Biochemist: The target is human Elongator complex protein 6 (ELP6), a subunit of the tRNA-modifying Elongator complex, and the binder is a nanobody.

Target sequence: MFVELNNLLNTTPDRAEQGKLTLLCDAKTDGSFLVHHFLSFYLKANCKVCFVALIQSFSHYSIVGQKLGVSLTMARERGQLVFLEGLKSAVDVVFQAQKEPHPLQFLREANAGNLKPLFEFVREALKPVDSGEARWTYPVLLVDDLSVLLSLGMGAVAVLDFIHYCRATVCWELKGNMVVLVHDSGDAEDEENDILLNGLSHQSHLILRAEGLATGFCRDVHGQLRILWRRPSQPAVHRDQSFTYQYKIQDKSVSFFAKGMSPAVL

Starting nanobody: QVQLVESGGGLVQAGGSLRLSCAASGRTFSRYAMAWFRRAPGKEREFVAAISRSGGSTFYTDSVKGRFTISRDHAKNTVSLQMNSLRPEDTAVYYCAASPSGFYLVEPDEYDYWGQGTRVTVSA

This is the structural model for those sequences.
Amino acid sequence: MFVELNNLLNTTPDRAEQGKLTLLCDAKTDGSFLVHHFLSFYLKANCKVCFVALIQSFSHYSIVGQKLGVSLTMARERGQLVFLEGLKSAVDVVFQAQKEPHPLQFLREANAGNLKPLFEFVREALKPVDSGEARWTYPVLLVDDLSVLLSLGMGAVAVLDFIHYCRATVCWELKGNMVVLVHDSGDAEDEENDILLNGLSHQSHLILRAEGLATGFCRDVHGQLRILWRRPSQPAVHRDQSFTYQYKIQDKSVSFFAKGMSPAVL
Amino acid sequence: QVQLVESGGGLVQAGGSLRLSCAASGRTFSRYAMAWFRRAPGKEREFVAAISRSGGSTFYTDSVKGRFTISRDHAKNTVSLQMNSLRPEDTAVYYCAASPSGFYLVEPDEYDYWGQGTRVTVSA
């Protein structure tokens, strides 16, 4: 996890709020460092983690996790991490001779728009243990990323319904947390992307938006992070709080600068 | 890089209707989320309504929900605010705003481009 990001969010693994959805978004840049931050953060918080990885491999996250001080292999072996590897599972689902139920069965095209099996996988992965022992602090769902579902032909409404069911189970019933990544295409004709982004923003407690800067003019700055604290249950007279920082990604850390503290070179 | 010009303001009796329009100049109109803000005398600007880049999502402050409707027309490069069942407390200067970030948010600092405003007066 990135200590400087924890400082900006005024949180640590032992003090994190529960029952919340965090939206991660990127535009013209790679915001995946935010996914790695929250994965390591919740593993260090001793949370039960269900991670739906729709593009990248387990090995990819394991390599980065080790740089951030977590062993994903050990977390999975001890039952703390449930990892759904979308690329590997997609091969198994597509070439399956029998049409058995699968969390990713929408990949068979005939089930496009049906995310209920994926929801049931999440629910099963995060359900309380029968032993009565509190082994994990609380459940957490991470999804990297929901834009893949749109690229595979799911509608934004189907994805929003999936997130609503997950939020009802993970956040409301189980008092856990959710973190989801969505790429902003920046294309107004991409209506499904626009509907998904805005629909999720209304359900979110916290929005982190990584934005790209002009290439070749910002050598010491890799992007801009907007931090928006939303309070959906508060009256409209109360304003959402928004903060903007420039950032630089390093091998094991991310540095943040207040807006105007680091020059943007034109 | 976009210029916004509001029109349609004026004097109207309570319970009446008024339609505001915001004309955008420039070929990047479709890349912006659009919003209406208002400023009553002696108050700060407050959020009224927003519409997504595609027009597929809208959001309203509670005090106007059910009475105001935001819409956009990509062919005409316009955003409109239909205001029904107007009340004296709706009296304000109304501003059109554009955000390149793709989110529509309630905070004025999320909007980079602003019109000069159009006055709406609702008489008792």

What does the site look like?

Structural biologist: It includes an ELP6 helix running from acidic Glu191 and Asp194 to Asn198 and His202. Strands contribute hydrophobic Ile207 and Leu228 alongside Arg209, Arg226 and Asp240. Numbering is sequential along each chain, with no antibody scheme. Every structure and outcome here is a prediction, with no measurement behind it.

Biochemist: Does the nanobody bind ELP6 better with R53I+E107D?

Structural biologist: No, it is predicted to do just as poorly as the start. The replacements remove a positive charge from CDR2 and shorten an acidic side chain in CDR3. Neither design has a reliable pose to interpret, and the start remains the incumbent, our best so far.

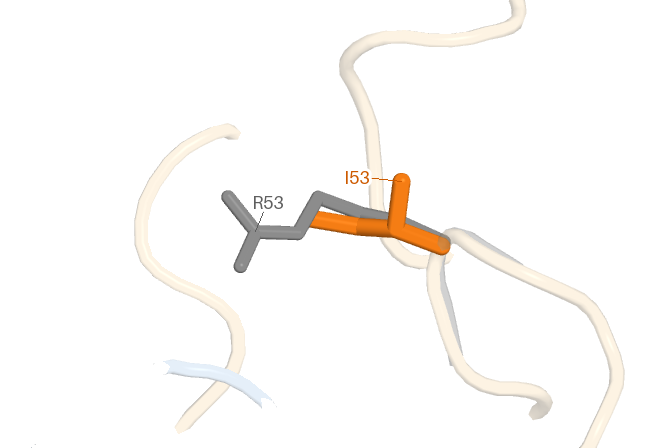
R53I is overlaid with the old side chain gray and the new one orange; target residues, otherwise blue, are too distant to appear. Each close-up shows one of several predicted models, with close polar atoms joined by dashes; some don't hold up in repeat predictions, and the text doesn't count them.

Biochemist: Is S52K+R53M+Y104N favourable or unfavourable for binding?

Structural biologist: Neither; the prediction is equally poor. The mutant moves a positive charge one place along CDR2 and swaps a CDR3 ring for a small amide. It still cannot be placed with confidence, so nothing carries forward.

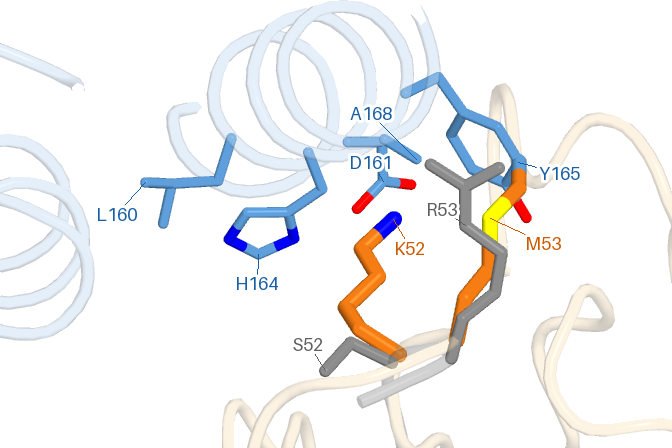
R53M and S52K are overlaid near target Leu160, Asp161, His164 and Tyr165.

Biochemist: Would you expect S57Y+S99D+P100T to help it engage the target?

Structural biologist: Yes, it should help greatly, and a credible pose emerges. In CDR2, Tyr57 lies against target Asn198 and Gly199, where glycine's lack of a side chain plausibly leaves room for a ring. In CDR3, Asp99 grazes the oppositely charged target Arg226, while Thr100 makes no consistent contact. The three arrive together, so none earns sole credit. This mutant becomes the incumbent.

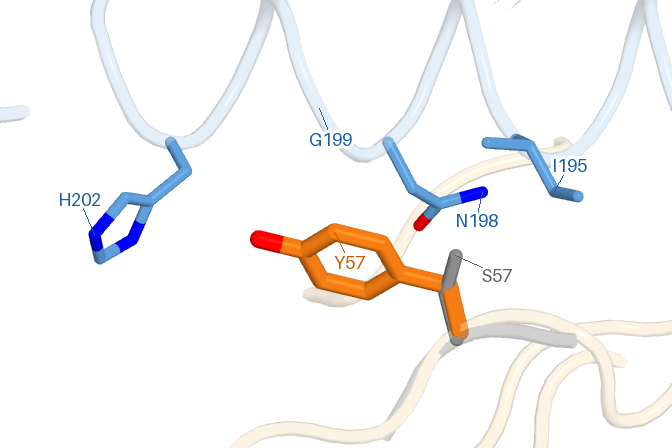
S57Y is shown with target Ile195, Asn198, Gly199 and His202.

Biochemist: Describe the change in predicted affinity with Y57T.

Structural biologist: Predicted affinity falls sharply. With the ring that covers target Asn198 and Gly199 gone, the pose becomes uncertain. This single replacement shows that the binder's Tyr57 matters, probably because it offers the helix a broad face that threonine cannot. We keep tyrosine.

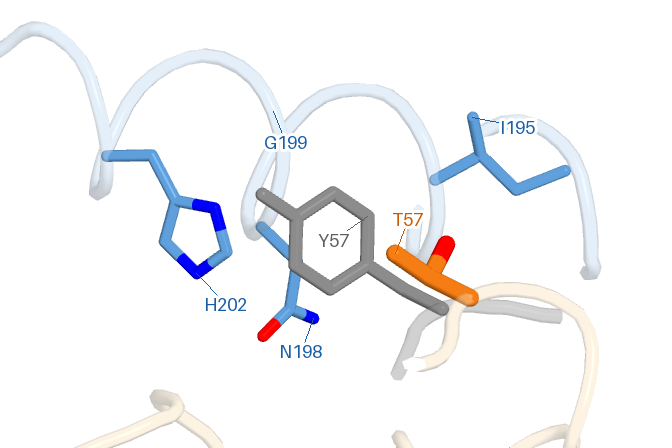
Y57T is shown with target Ile195, Asn198, Gly199 and His202.

Biochemist: Is R31S+G56E+V106I likely to strengthen binding?

Structural biologist: No, predicted binding is far weaker, with no dependable pose. In the incumbent, CDR1 Arg31 sits near the like-charged target Lys28, CDR2 Gly56 skims target Glu191, Asp194 and Ile195, and CDR3 Val106 brushes target Arg230 and Asp240. Glutamate at 56 could crowd and repel that acidic patch, though the other replacements may share the blame. The incumbent stays.

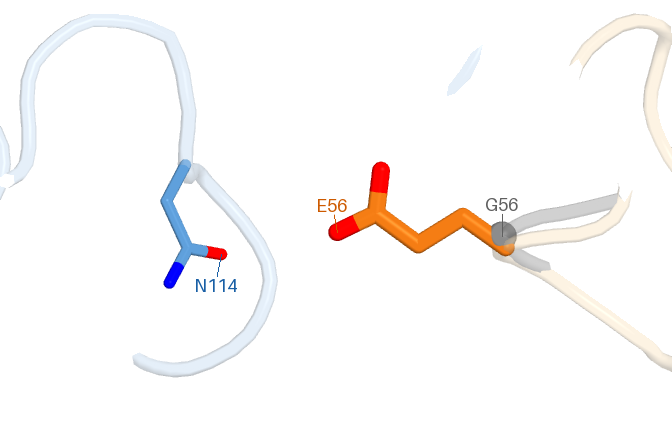
G56E is overlaid near target Asn114.

Biochemist: We are deciding what to keep, so should R31S+Y57S+V106Y bind worse than the incumbent?

Structural biologist: Yes, probably worse, though the prediction leaves some doubt. Losing the binder's Arg31 might ease repulsion from target Lys28, but the mutant also gives up the Tyr57 ring and adds bulk at lightly engaged position 106. Its placement is too uncertain to separate these effects, and we set it aside.

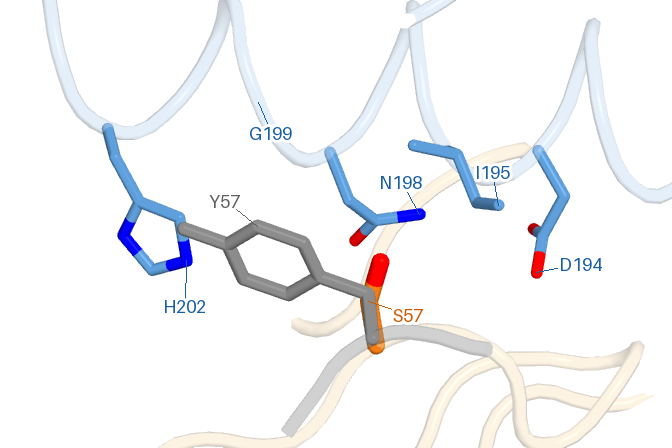
Y57S is shown with target Asp194, Ile195, Asn198, Gly199 and His202.

Biochemist: Does the nanobody bind better with Y104W+V106T+E107S?

Structural biologist: No, predicted binding is about the same. All three lie in CDR3. Trp104 keeps tyrosine's backbone hydrogen bond to target Asn198 and its packing against His202, and adds packing on Asn198, but loses the hydrogen bond to His202. Thr106 gains a hydrogen bond to target Asp240, which valine only brushes. Ser107 still rests against Asp240, without glutamate's like charge. Gains and losses may cancel, and the incumbent stands.

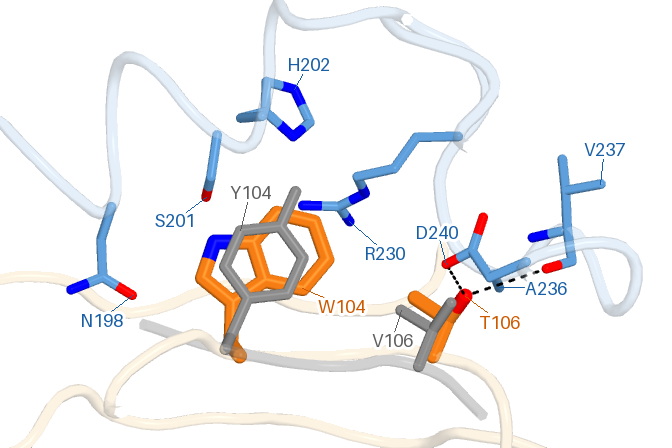
Y104W and V106T are shown with target Asn198, His202, Arg230 and Asp240.

Biochemist: State whether L105M is favourable or unfavourable.

Structural biologist: Favourable, by prediction. In CDR3, Leu105 only just reaches target Arg226 and Leu228, whereas Met105 settles against Leu228. The longer, unbranched side chain probably reaches that hydrophobic surface more easily. Elsewhere, the binder's Arg53 gains packing against target Gly186. This is the new incumbent.

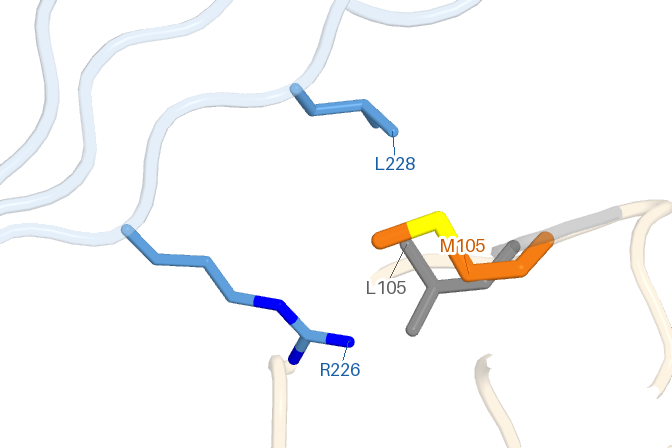
L105M is shown with target Arg226 and Leu228.

Biochemist: Would you expect R53H+M105Y+E107Q to help engagement?

Structural biologist: No, it should hinder engagement severely, and no convincing pose remains. The incumbent's Arg53 forms salt bridges with target Asp184 and Asp194, which a shorter, mostly neutral histidine is unlikely to preserve. Tyrosine at 105 may also fit target Leu228 less well than methionine. Any relief from neutralizing the binder's Glu107 beside target Asp240 appears insufficient. We keep none of these.

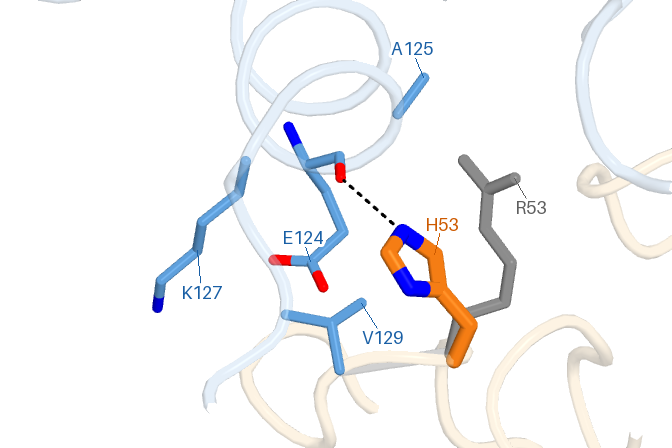
R53H is overlaid near target Glu124, Ala125, Lys127 and Val129.

Biochemist: How does predicted affinity change with Y57I+M105L?

Structural biologist: Predicted affinity falls steeply, and the pose is unresolved. Restoring the binder's Leu105 undoes the replacement that improves contact with target Leu228, but an earlier incumbent holds its pose with leucine there. That points to losing Tyr57 from target Asn198 and Gly199. Hydrophobicity alone seems no substitute for the ring, so the incumbent stays.

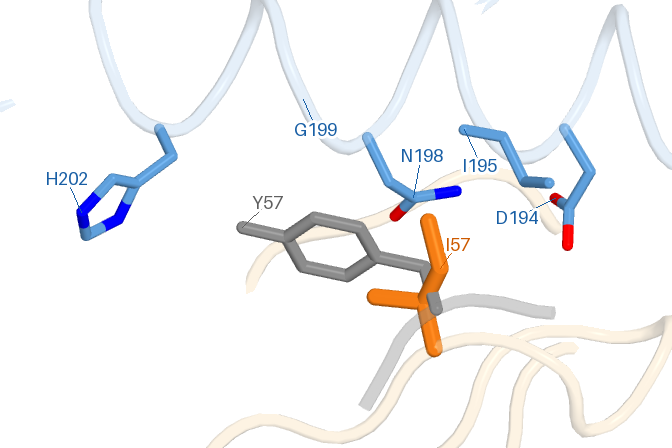
Y57I is shown with target Asp194, Ile195, Asn198, Gly199 and His202.

Biochemist: Is A33V+K65E+F103W+V106T+E107S likely to strengthen binding?

Structural biologist: Yes, stronger binding is predicted, and this mutant becomes the incumbent. In CDR3, Phe103 already lies against target Leu197, Asn198, Ser201 and Ile207. The larger Trp103 keeps those and reaches Cys25, Arg209 and Leu228. Thr106 turns a glancing contact with target Asp240 into backbone and side-chain hydrogen bonds, while Ser107 removes the like charge and nestles against target Arg239 and Asp240.

Binder positions 33 in CDR1 and 65 in the framework have no lasting target contact before or after. Elsewhere, binder Glu44 gains a salt bridge to target Arg239, binder Tyr104 meets target Arg230, and binder Arg53 loses its packing on target Gly186. The CDR3 changes offer a plausible explanation, but no replacement is isolated.

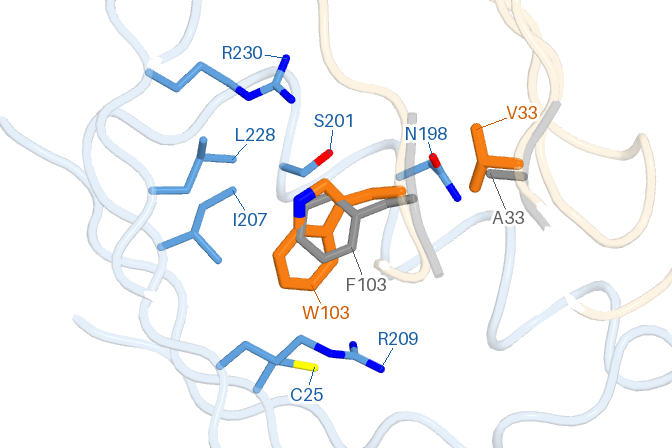
F103W and A33V are shown with target Cys25, Asn198, Ile207, Arg209 and Leu228.

Biochemist: Should the V33I+W103F mutant bind worse than the incumbent?

Structural biologist: Yes, it is predicted to be far worse, with no trustworthy pose, and we drop it. Shrinking the binder's Trp103 may sacrifice its wide reach across the target's helix and strands, yet earlier incumbents dock with phenylalanine. Isoleucine at 33 could disturb the binder's own loops, but Val33 has no steady contact with ELP6, so the contacts leave the size of this loss unexplained.

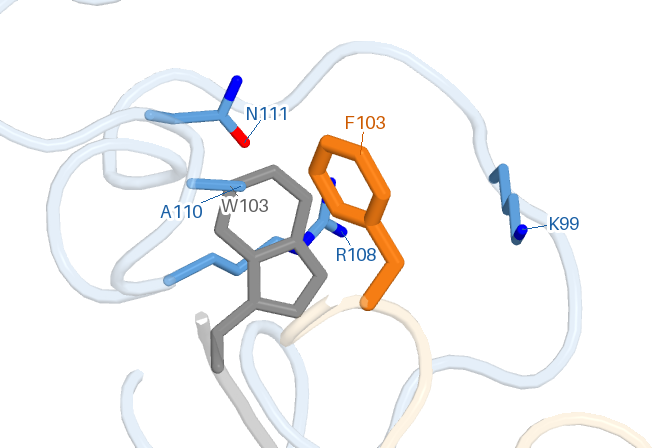
W103F is overlaid near target Lys99, Arg108, Ala110 and Asn111.

Biochemist: Does it bind better with R31Y+T100Y+W103F?

Structural biologist: No, modelled binding is about the same. Phe103 loses target Cys25 and Leu197 but retains the other partners of tryptophan. From previously unengaged positions, Tyr31 grazes target Gly186, and Tyr100 grazes target Lys28 and Arg209. The binder's Met105 also regains packing on target Leu228, which has lapsed in the incumbent. These additions may offset the smaller ring, but the incumbent is unchanged.

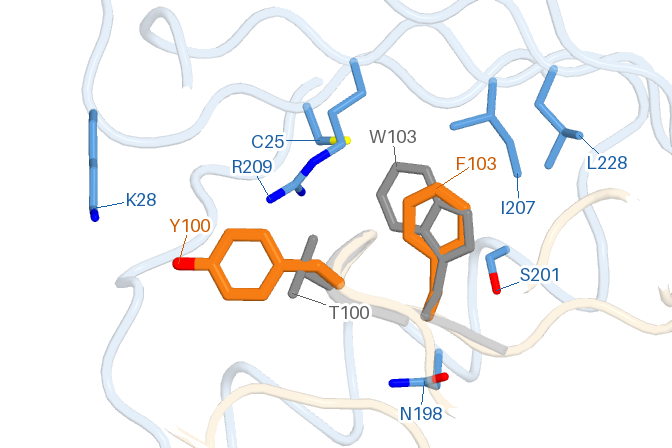
W103F and T100Y are shown with target Cys25, Lys28, Ile207, Arg209 and Leu228.

Biochemist: Is R27F+T100Y+W103F favourable or unfavourable?

Structural biologist: Strongly unfavourable in the prediction, with no settled pose. It shares Tyr100 and Phe103 with the previous mutant, so those alone cannot explain the drop. The difference lies in CDR1, where this mutant replaces Arg27 and retains Arg31. Neither steadily touches ELP6 in the incumbent, so an effect on loop shape is only a guess. We keep the incumbent.

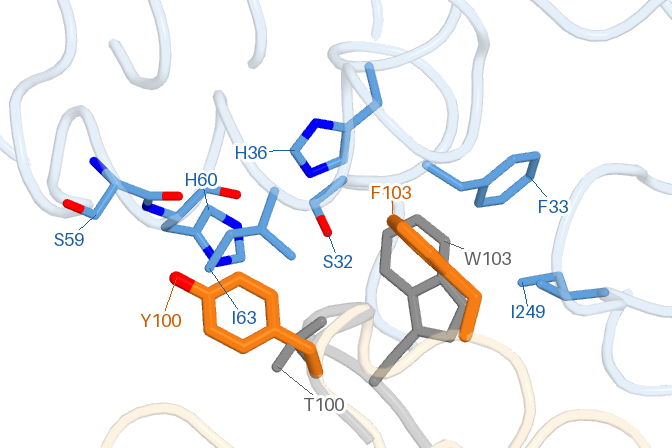
W103F and T100Y are overlaid near target Ser32, Phe33, His36 and His60.

Biochemist: Which design is best overall?

Structural biologist: The one carrying A33V+S57Y+K65E+S99D+P100T+F103W+L105M+V106T+E107S. It is predicted to bind far better than the start, with moderate confidence in its interface.

Final sequence: QVQLVESGGGLVQAGGSLRLSCAASGRTFSRYVMAWFRRAPGKEREFVAAISRSGGYTFYTDSVEGRFTISRDHAKNTVSLQMNSLRPEDTAVYYCAADTSGWYMTSPDEYDYWGQGTRVTVSA

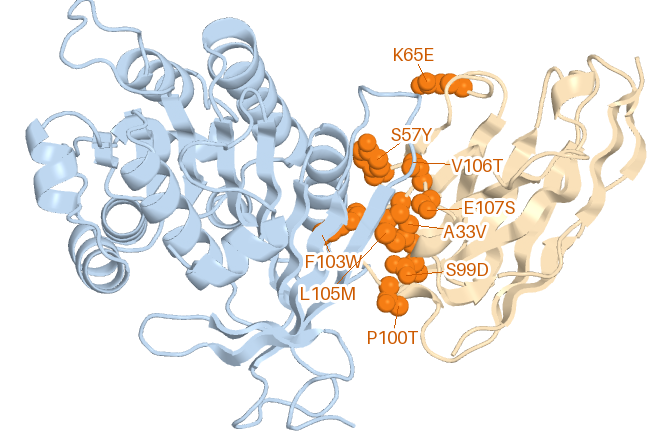
The final complex shows the target in pale blue and the binder in pale orange, with side chains changed from the start as orange spheres.

Biochemist: What does this target want from a binder?

Structural biologist: The predictions favor aromatic packing surrounded by matched polar contacts. The binder's Tyr57 covers target Asn198 and Gly199, its Tyr104 hydrogen-bonds to target His202, and its Trp103 spans helix and strands, although phenylalanine can serve there in some backgrounds. Flexible methionine is preferred to leucine at 105, even though its packing varies.

Around those rings, binder Arg53 pairs with target Asp184 and Asp194, and binder Ser52 and Ser54 hydrogen-bond to Asp194. The binder's acidic Asp99 and Glu44 meet target Arg226 and Arg239, and its Glu110 hydrogen-bonds to target Ser242. Small, neutral hydroxyl side chains at 106 and 107 appear to suit target Asp240, though their benefit is never isolated.

The predictions argue most clearly against losing the ring at 57. More tentatively, they discourage an acid at 56, replacing binder Arg53, and assuming that positions such as 27 and 33 are free to change because they lack target contacts.